# Designing a Two-Helix Minibinder Against an Ankyrin Repeat Protein

The target is an ankyrin repeat domain-containing protein from an unclassified *Streptomyces*. Ankyrin repeats are short helical units that stack side by side, and many natural examples serve as surfaces for binding other proteins.

Target sequence: MVADFSPAHQAVEMEDLDALGKLLDVGADVHEEHDGLSLLHHALDIAFNSDAECGEKQIDTVAFLLSRGADPTRRSGGGTGVSAEHMAFLADNARIFGMFAAWKREHGL

The starting design is a 64-residue minibinder.

Starting design: MRRRRRSPEEEFEIFLKRALEKAHEEDPEYLIEMLRDYLRNRDFSASLRELADYVLEYLEEIAN

Backbone model:
């Protein structure tokens, strides 16, 4: 059990988008990392490593983070880890992978 | 609930196999760039390196 999430990571853990939005509004870094995981990586970790019901709830969290500027091509761990896009490809999750592909198109990538 | 994660070698094999499976469904240049990015700054065995080189060569042939 991870004992002490940052407030933003706790909001992702609890799937509390109102809390997450308020934290980002007052200056939390959308790319902050806790134990080597960004907020987006954290949401995907829940989505891909939990039981069957979790994926739909985490789609909303992923979409929210993208809307707030999270970059799914950014590698965790200061560049030594994988990106969220890599995680979605590994998981063979067509819906989330498709969301990231659309994000890239919208941002000229 | 927490699940045990795959080893880096298991993940790499899955990534390579999935890239081959998707070779005719996705843009091959996109797959090449994503695979090269995945491999950047990562250690892997000589046999997995050889397989990765094979996959990249295959995708490059499709892209042409």
């Amino acid at each position: 059990m991870v004992a002490d999430f940052s407030p933003a990571h706790q909001a992702v853990e609890m799937e509390d988008l109102d809390a997450l939005g308020k934290l980002l509004d007052v200056g939390a870094d959308v790319h902050e990392e806790h134990d080597g995981l960004s907020l987006l990586h954290h949401a995907l970790d829940i989505a891909f490593n939990s039981d069957a019901e979790c994926g739909e709830k985490q789609i909303d969290t992923v979409a929210f983070l993208l809307s707030r500027g999270a970059d799914p091509t950014r590698r965790s761990g200061g560049g030594t880890g994988v990106s969220a896009e890599h995680m979605a490809f590994l998981a063979d999750n067509a819906r989330i992978f498709g969301m990231f592909a659309a994000w890239k198109r919208e941002h000229g990538l | 609930m927490r699940r045990r994660r795959r080893s880096p070698e298991e993940e790499f094999e899955i990534f390579l196999k999935r890239a081959l499976e998707k070779a005719h469904e996705e843009d091959p240049e996109y797959l090449i760039e994503m695979l090269r990015d995945y491999l950047r700054n990562r250690d892997f065995s000589a046999s997995l390196r050889e397989l990765a080189d094979y996959v990249l060569e295959y995708l490059e042939e499709i892209a042409n």

Every structure and every binding effect described here is computed from models, not measured, so each outcome should be read as a prediction.

In the starting model, two binder helices lie against a target surface centred on F89. From helix 1, the binder's F15 rests against the target's H86, F89 and L90, while E11 and I14 also touch L90. R18 hydrogen-bonds through its side chain to the backbone of F89 and L90, and K22 forms a salt bridge with D92. From helix 2, Y30 hydrogen-bonds to E85 and lies against F97 and K104, L31 covers F89, and M34 sits among E85, F89 and F97. At the edge, D37 pairs with R75 and hydrogen-bonds to H86, Y38 meets V82 and H86, and the backbone of R40 hydrogen-bonds to R75. This design is the first running best.

## A19V + R40S

The first variant places valine at position 19 in helix 1 and serine at position 40 in the loop after helix 2. It is expected to be a weaker binder than the starting design, which remains the running best. Before the change, A19 touches the target's F89, and R40 offers a backbone hydrogen bond to R75 while holding its own positive charge near that arginine. Afterwards the model does not settle on a reliable placement, so no new contacts can be read. The two substitutions arrive together, and the drop cannot be assigned to either.

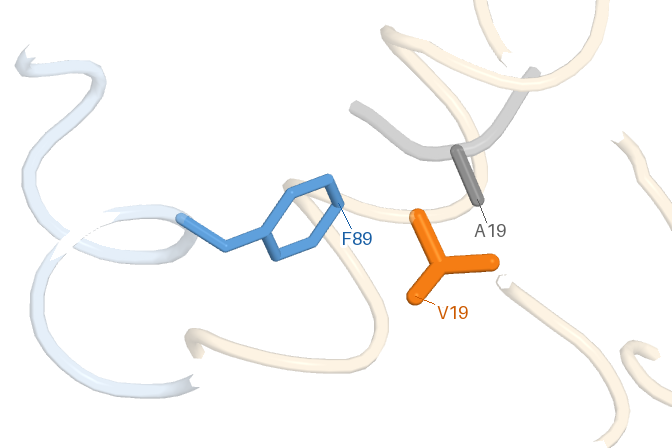
The A19V substitution beside the target's F89, with the old side chain in gray, the new one in orange and the target's residue in blue. The close-ups each come from a single predicted structure, whose polar contacts are dashed; a bond that most other predictions lack is treated as absent in the text.

## M1S + M34L

This variant changes the first residue to serine and the helix 2 methionine at position 34 to leucine. It is expected to be a much stronger binder, and it becomes the running best. Position 1 has no steady contact with the target before or after. M34 sits against the target's E85, F89 and F97; L34 keeps all three neighbors and adds H86. Leucine is as greasy as methionine, which probably suits this largely nonpolar pocket. The contacts point to position 34, but the pair is not tested separately.

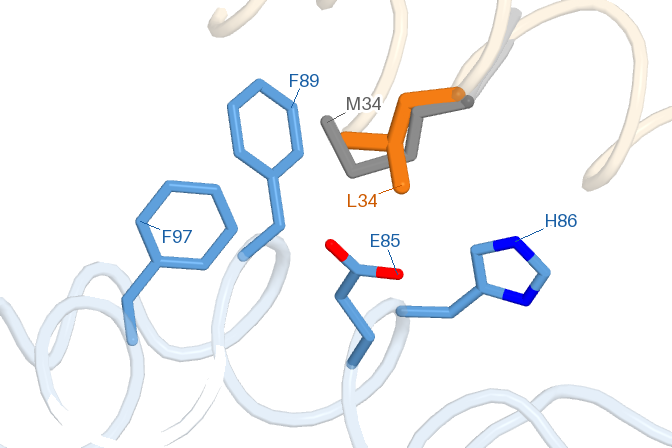
The M34L substitution among the target's E85, H86, F89 and F97.

## R3L + A19V

Here leucine replaces arginine at position 3, in the leading loop, and A19V returns. The variant is expected to bind about as well as the running best, which therefore stays in place. R3 has no lasting partner, whereas L3 rests against the target's N49. V19 makes firmer contact with F89 than the alanine did. Elsewhere, R18 loses its hydrogen bond to the backbone of F89, and L34 moves off F97. The new contacts may simply be offset by those lost.

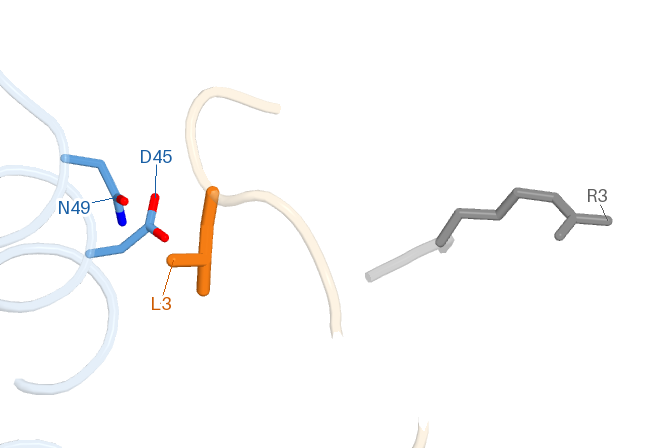
The R3L substitution near the target's D45 and N49, with the earlier binder laid onto the new pose.

## R3L + I14V

R3L appears again, now joined by valine in place of isoleucine at position 14 in helix 1. This variant is expected to be a stronger binder, and both substitutions are carried forward. L3 only brushes the target's M87, and V14 keeps the contact with L90 that I14 had. The side chain at position 14 is slightly smaller but still nonpolar, so it remains compatible with L90. Nothing in these contacts explains the improvement, and it cannot be divided between the two changes.

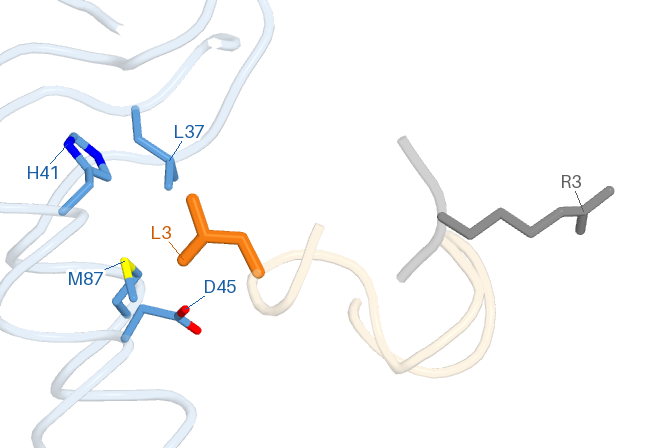
The R3L substitution near the target's L37, H41, D45 and M87, with the earlier binder laid onto the new pose.

## R2N

Asparagine replaces arginine at position 2, again in the leading loop. The prediction is essentially unchanged, so the running best keeps R2. The arginine makes only slight contact with the target's N49, and the asparagine makes no steady contact at all. With so little at stake in the starting contact, a flat result is unsurprising.

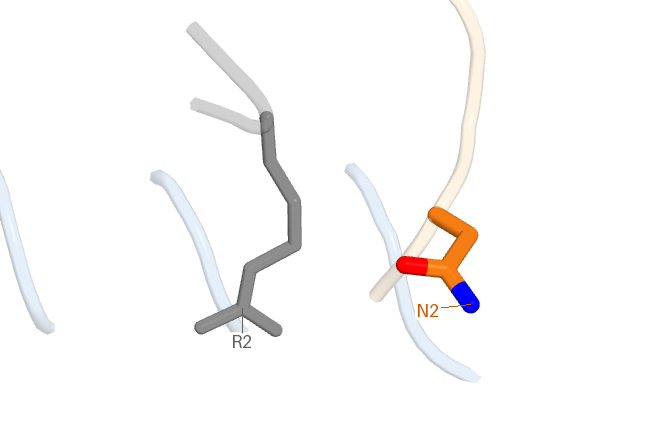
The R2N substitution, with the earlier binder laid onto the new pose and no target residue close enough to be drawn.

## R5D + R18Y

Two arginines change: R5 in the loop becomes aspartate, and R18 in helix 1 becomes tyrosine. The variant is expected to be a far weaker binder and is not carried forward. In the running best, R5 has no steady partner, but R18 lies against the target's F89 and D92 and hydrogen-bonds to the backbone of L90. The variant's model gives no dependable placement. One plausible reason is that tyrosine lacks the positive charge that suits D92, though the change at position 5 reverses a charge too and may share the blame.

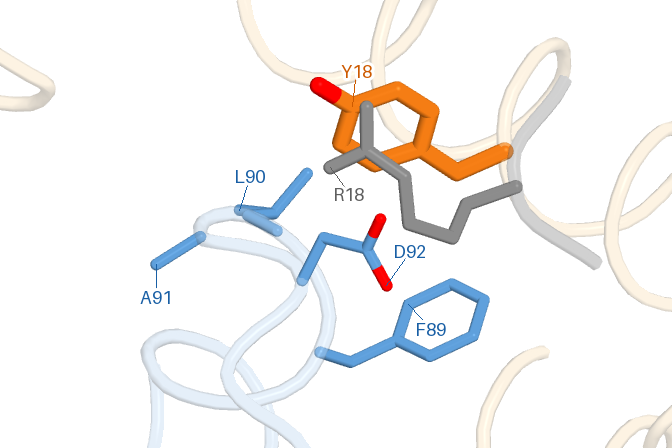
The R18Y substitution near the target's F89, L90, A91 and D92.

## K22R + R40Y

Arginine replaces lysine at position 22 in helix 1, and tyrosine replaces arginine at position 40. This variant is expected to be a weaker binder, leaving the running best as it was. K22 both touches the target's F89 and forms a salt bridge with D92. R22 keeps the salt bridge, as its positive charge allows, but loses the contact with F89. At position 40, the backbone hydrogen bond to R75 survives. The lost contact fits the decline without proving its cause, and the effects of the two substitutions remain entangled.

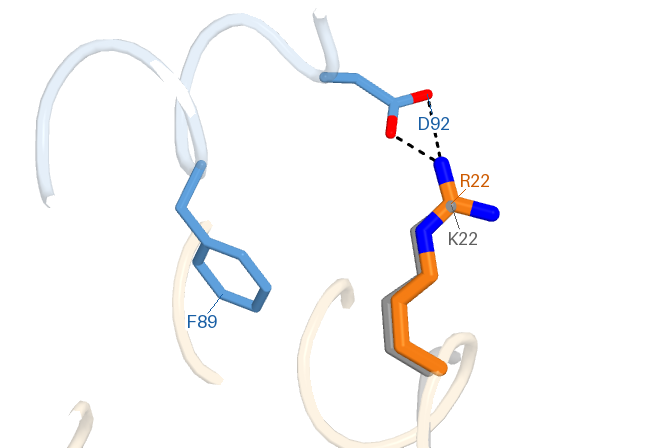
The K22R substitution beside the target's F89 and D92.

## E26I

A single substitution puts isoleucine in place of glutamate at position 26, in the loop between the helices. It is expected to yield a much stronger binder and becomes part of the running best. E26 only grazes the target's F97, while I26 rests firmly against it. The likely reason is polarity: a nonpolar side chain suits the aromatic face of F97 better than a charged one. Because nothing else changes, the effect belongs to this position.

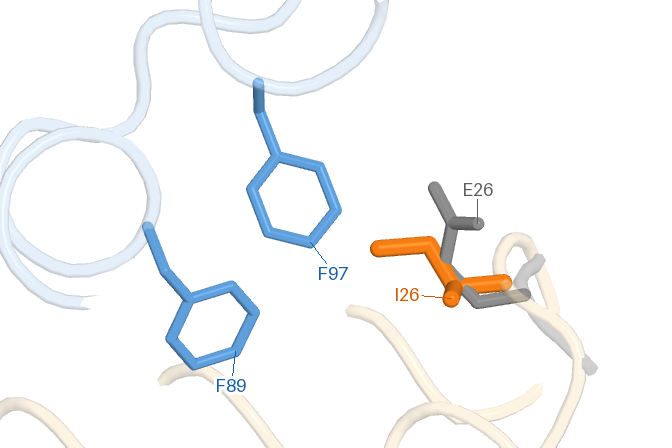
The E26I substitution near the target's F89 and F97.

## A19V + R42Q

A19V comes back, this time with glutamine replacing arginine at position 42, in the loop after helix 2. The pair is expected to make a weaker binder, so neither is kept. V19 gains contact with the target's F89. Q42 removes a positive charge from near R75 and hydrogen-bonds through its side chain to the backbone of T80. R2 also picks up a salt bridge with D45 and contact with N49, and K22 touches F89. Yet F15 loses H86, and I26 loses F97. Those nonpolar losses may outweigh the gains, though the contacts cannot settle the matter.

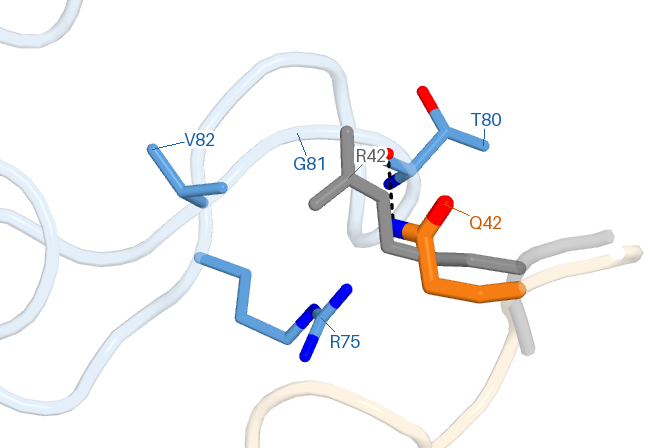
The R42Q substitution near the target's R75, T80, G81 and V82.

## L34V

Valine now replaces leucine at position 34 in helix 2. The variant is expected to be a weaker binder, and L34 stays. The leucine reaches E85, H86, F89 and F97 on the target; the valine holds only F97. Some contacts appear elsewhere, with A19 touching F89 and E33 forming a salt bridge with K104, but D37 moves off H86. Valine is nonpolar but smaller, so it probably fills this pocket less completely.

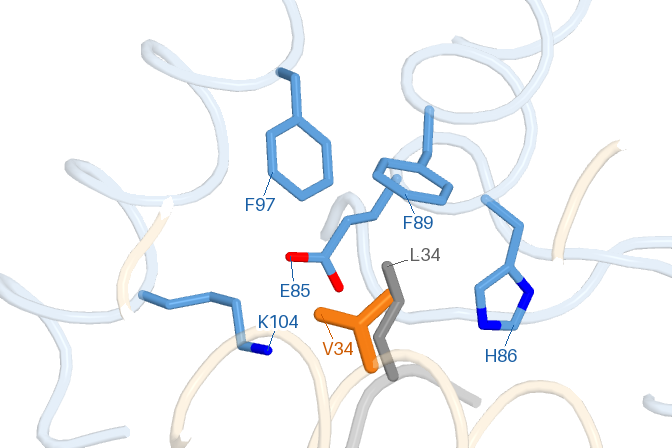
The L34V substitution near the target's E85, H86, F89, F97 and K104.

## F15D + Y30Q

Two aromatic residues are replaced, F15 in helix 1 by aspartate and Y30 in helix 2 by glutamine. The result is expected to be a far weaker binder, and the running best is unchanged. F15 rests against the target's H86, F89 and L90. Y30 hydrogen-bonds to E85 and also lies against F97, A101 and K104. With both replaced, the modelled complex loses any clear arrangement. Removing two large aromatic surfaces is a likely cause, but their separate shares are unknown.

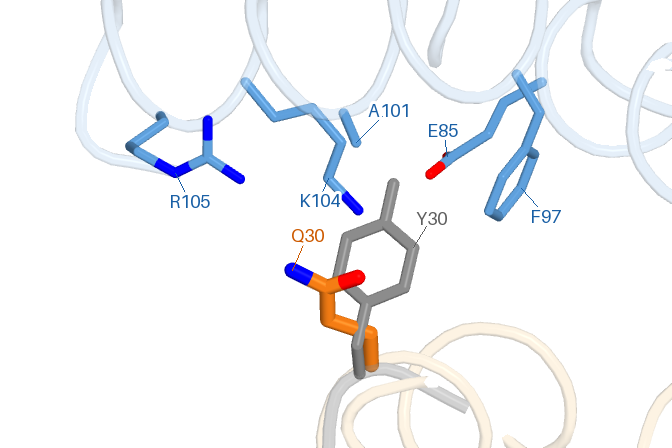
The Y30Q substitution near the target's E85, F97, A101, K104 and R105, with the variant laid onto the earlier design's pose.

## L34T

Position 34 is tested again, with threonine in place of leucine. This variant is expected to be a far weaker binder and is set aside. The leucine's contacts with E85, H86, F89 and F97 have no readable replacement, because the model finds no trustworthy pose. Threonine is close to valine in size but carries a hydroxyl group, so polarity probably adds to the cost of being small.

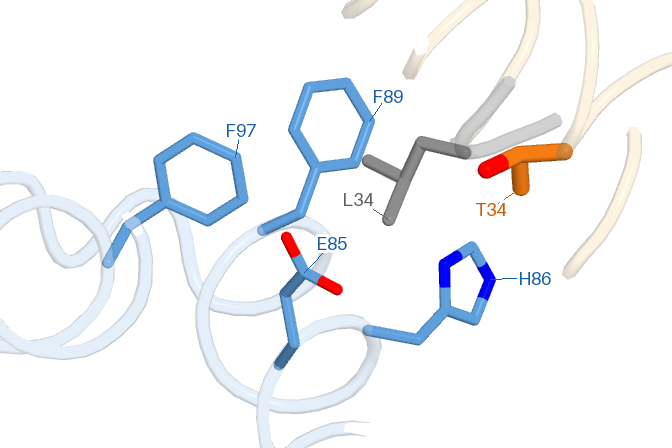
The L34T substitution near the target's E85, H86, F89 and F97.

## L3F

Phenylalanine replaces the leucine now at position 3. The variant is expected to bind about as well as the running best, which keeps L3. The leucine has no steady partner in this model, while the phenylalanine rests against the target's N49. A polar asparagine is probably a modest partner for an aromatic ring, which would fit the flat result.

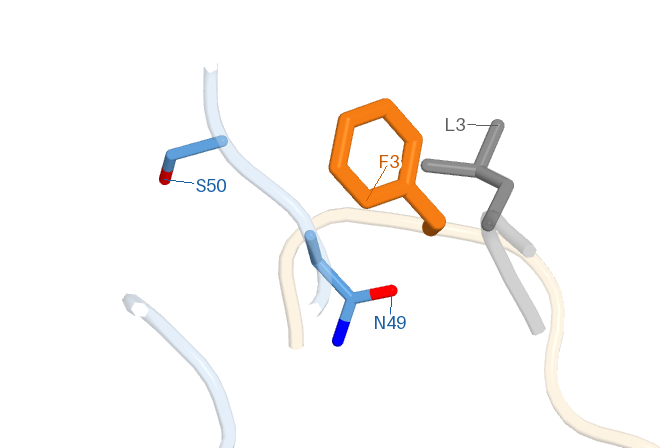
The L3F substitution near the target's N49 and S50.

## L31W

In helix 2, tryptophan replaces leucine at position 31. Alone, this substitution is expected to give a far weaker binder, and it is not adopted. L31 lies against the target's F89; with W31, the model offers no reliable placement. Tryptophan is also nonpolar, so its much greater bulk is the likelier problem.

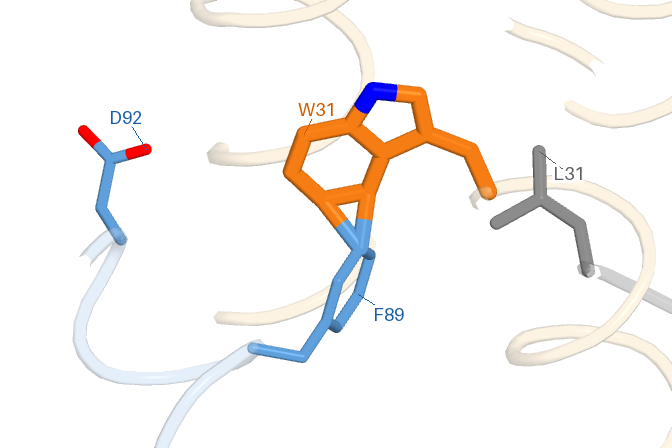
The L31W substitution near the target's F89 and D92.

## R4N

Asparagine replaces arginine at position 4 in the leading loop. Predicted binding stays about the same, and R4 is retained. R4 touches the target's N49, and N4 has no steady contact, but R2 moves in against N49 instead. That exchange between neighboring arginines may explain why so little changes.

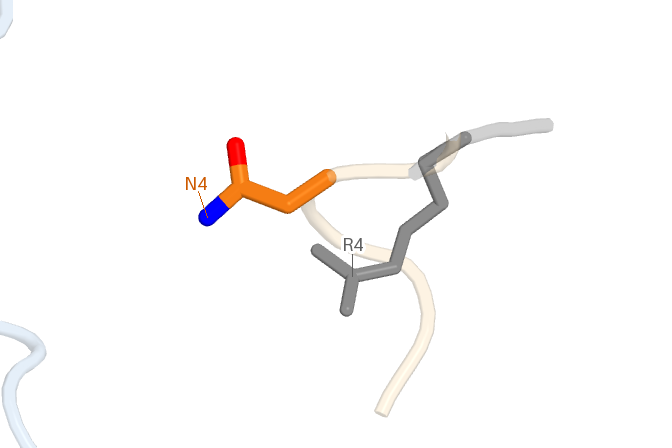
The R4N substitution, with the earlier binder laid onto the new pose and no target residue close enough to be drawn.

## E11H + L34F

Histidine replaces glutamate at position 11 in helix 1, and phenylalanine replaces leucine at position 34. This variant is expected to be a far weaker binder, so the running best stands. E11 touches the target's L90, and L34 sits among E85, H86, F89 and F97. Neither new side chain has a contact that can be trusted. Phenylalanine may be too large for the space leucine occupies, but the change at position 11 prevents a firm conclusion.

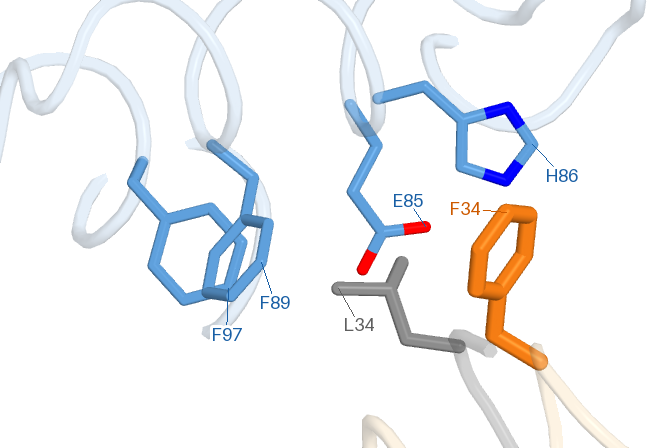
The L34F substitution near the target's E85, H86, F89 and F97, with the variant laid onto the earlier design's pose.

## The Final Design

The overall best is the design carrying M1S, R3L, I14V, E26I and M34L. It is expected to be a much stronger binder than the starting design.

Final design: SRLRRRSPEEEFEVFLKRALEKAHEIDPEYLIELLRDYLRNRDFSASLRELADYVLEYLEEIAN

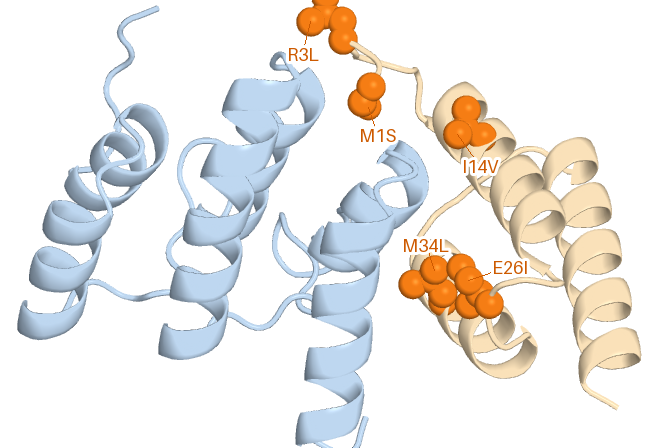
The whole final complex, with the target in pale blue, the binder in pale orange and the side chains that differ from the start as orange spheres.

## What This Target Wants from a Binder

The predictions favor a nonpolar center built around the target's H86, F89, L90 and F97. Position 34 is its clearest test: leucine is favored over valine and, more strongly, over threonine, while phenylalanine looks poor only in company with E11H. Position 31 also favors leucine, and tryptophan there is best avoided. At position 26, isoleucine is clearly preferred to glutamate.

Around that center, aromatic residues at 15 and 30 appear valuable, although they were only replaced together. Positive charge at 18 and 22 suits D92, but the evidence is again from paired changes, and K22R shows that keeping the charge does not guarantee an equal result. Valine at 14 keeps the contact with L90. At 19, valine reaches F89 more firmly in some models, yet no variant containing it is predicted to improve.

The leading loop is more forgiving: single changes at 2, 3 and 4 make little predicted difference. The predictions therefore favor protecting the nonpolar center first, avoiding polar, undersized or oversized side chains there, and treating new contacts at the edge as no substitute for it.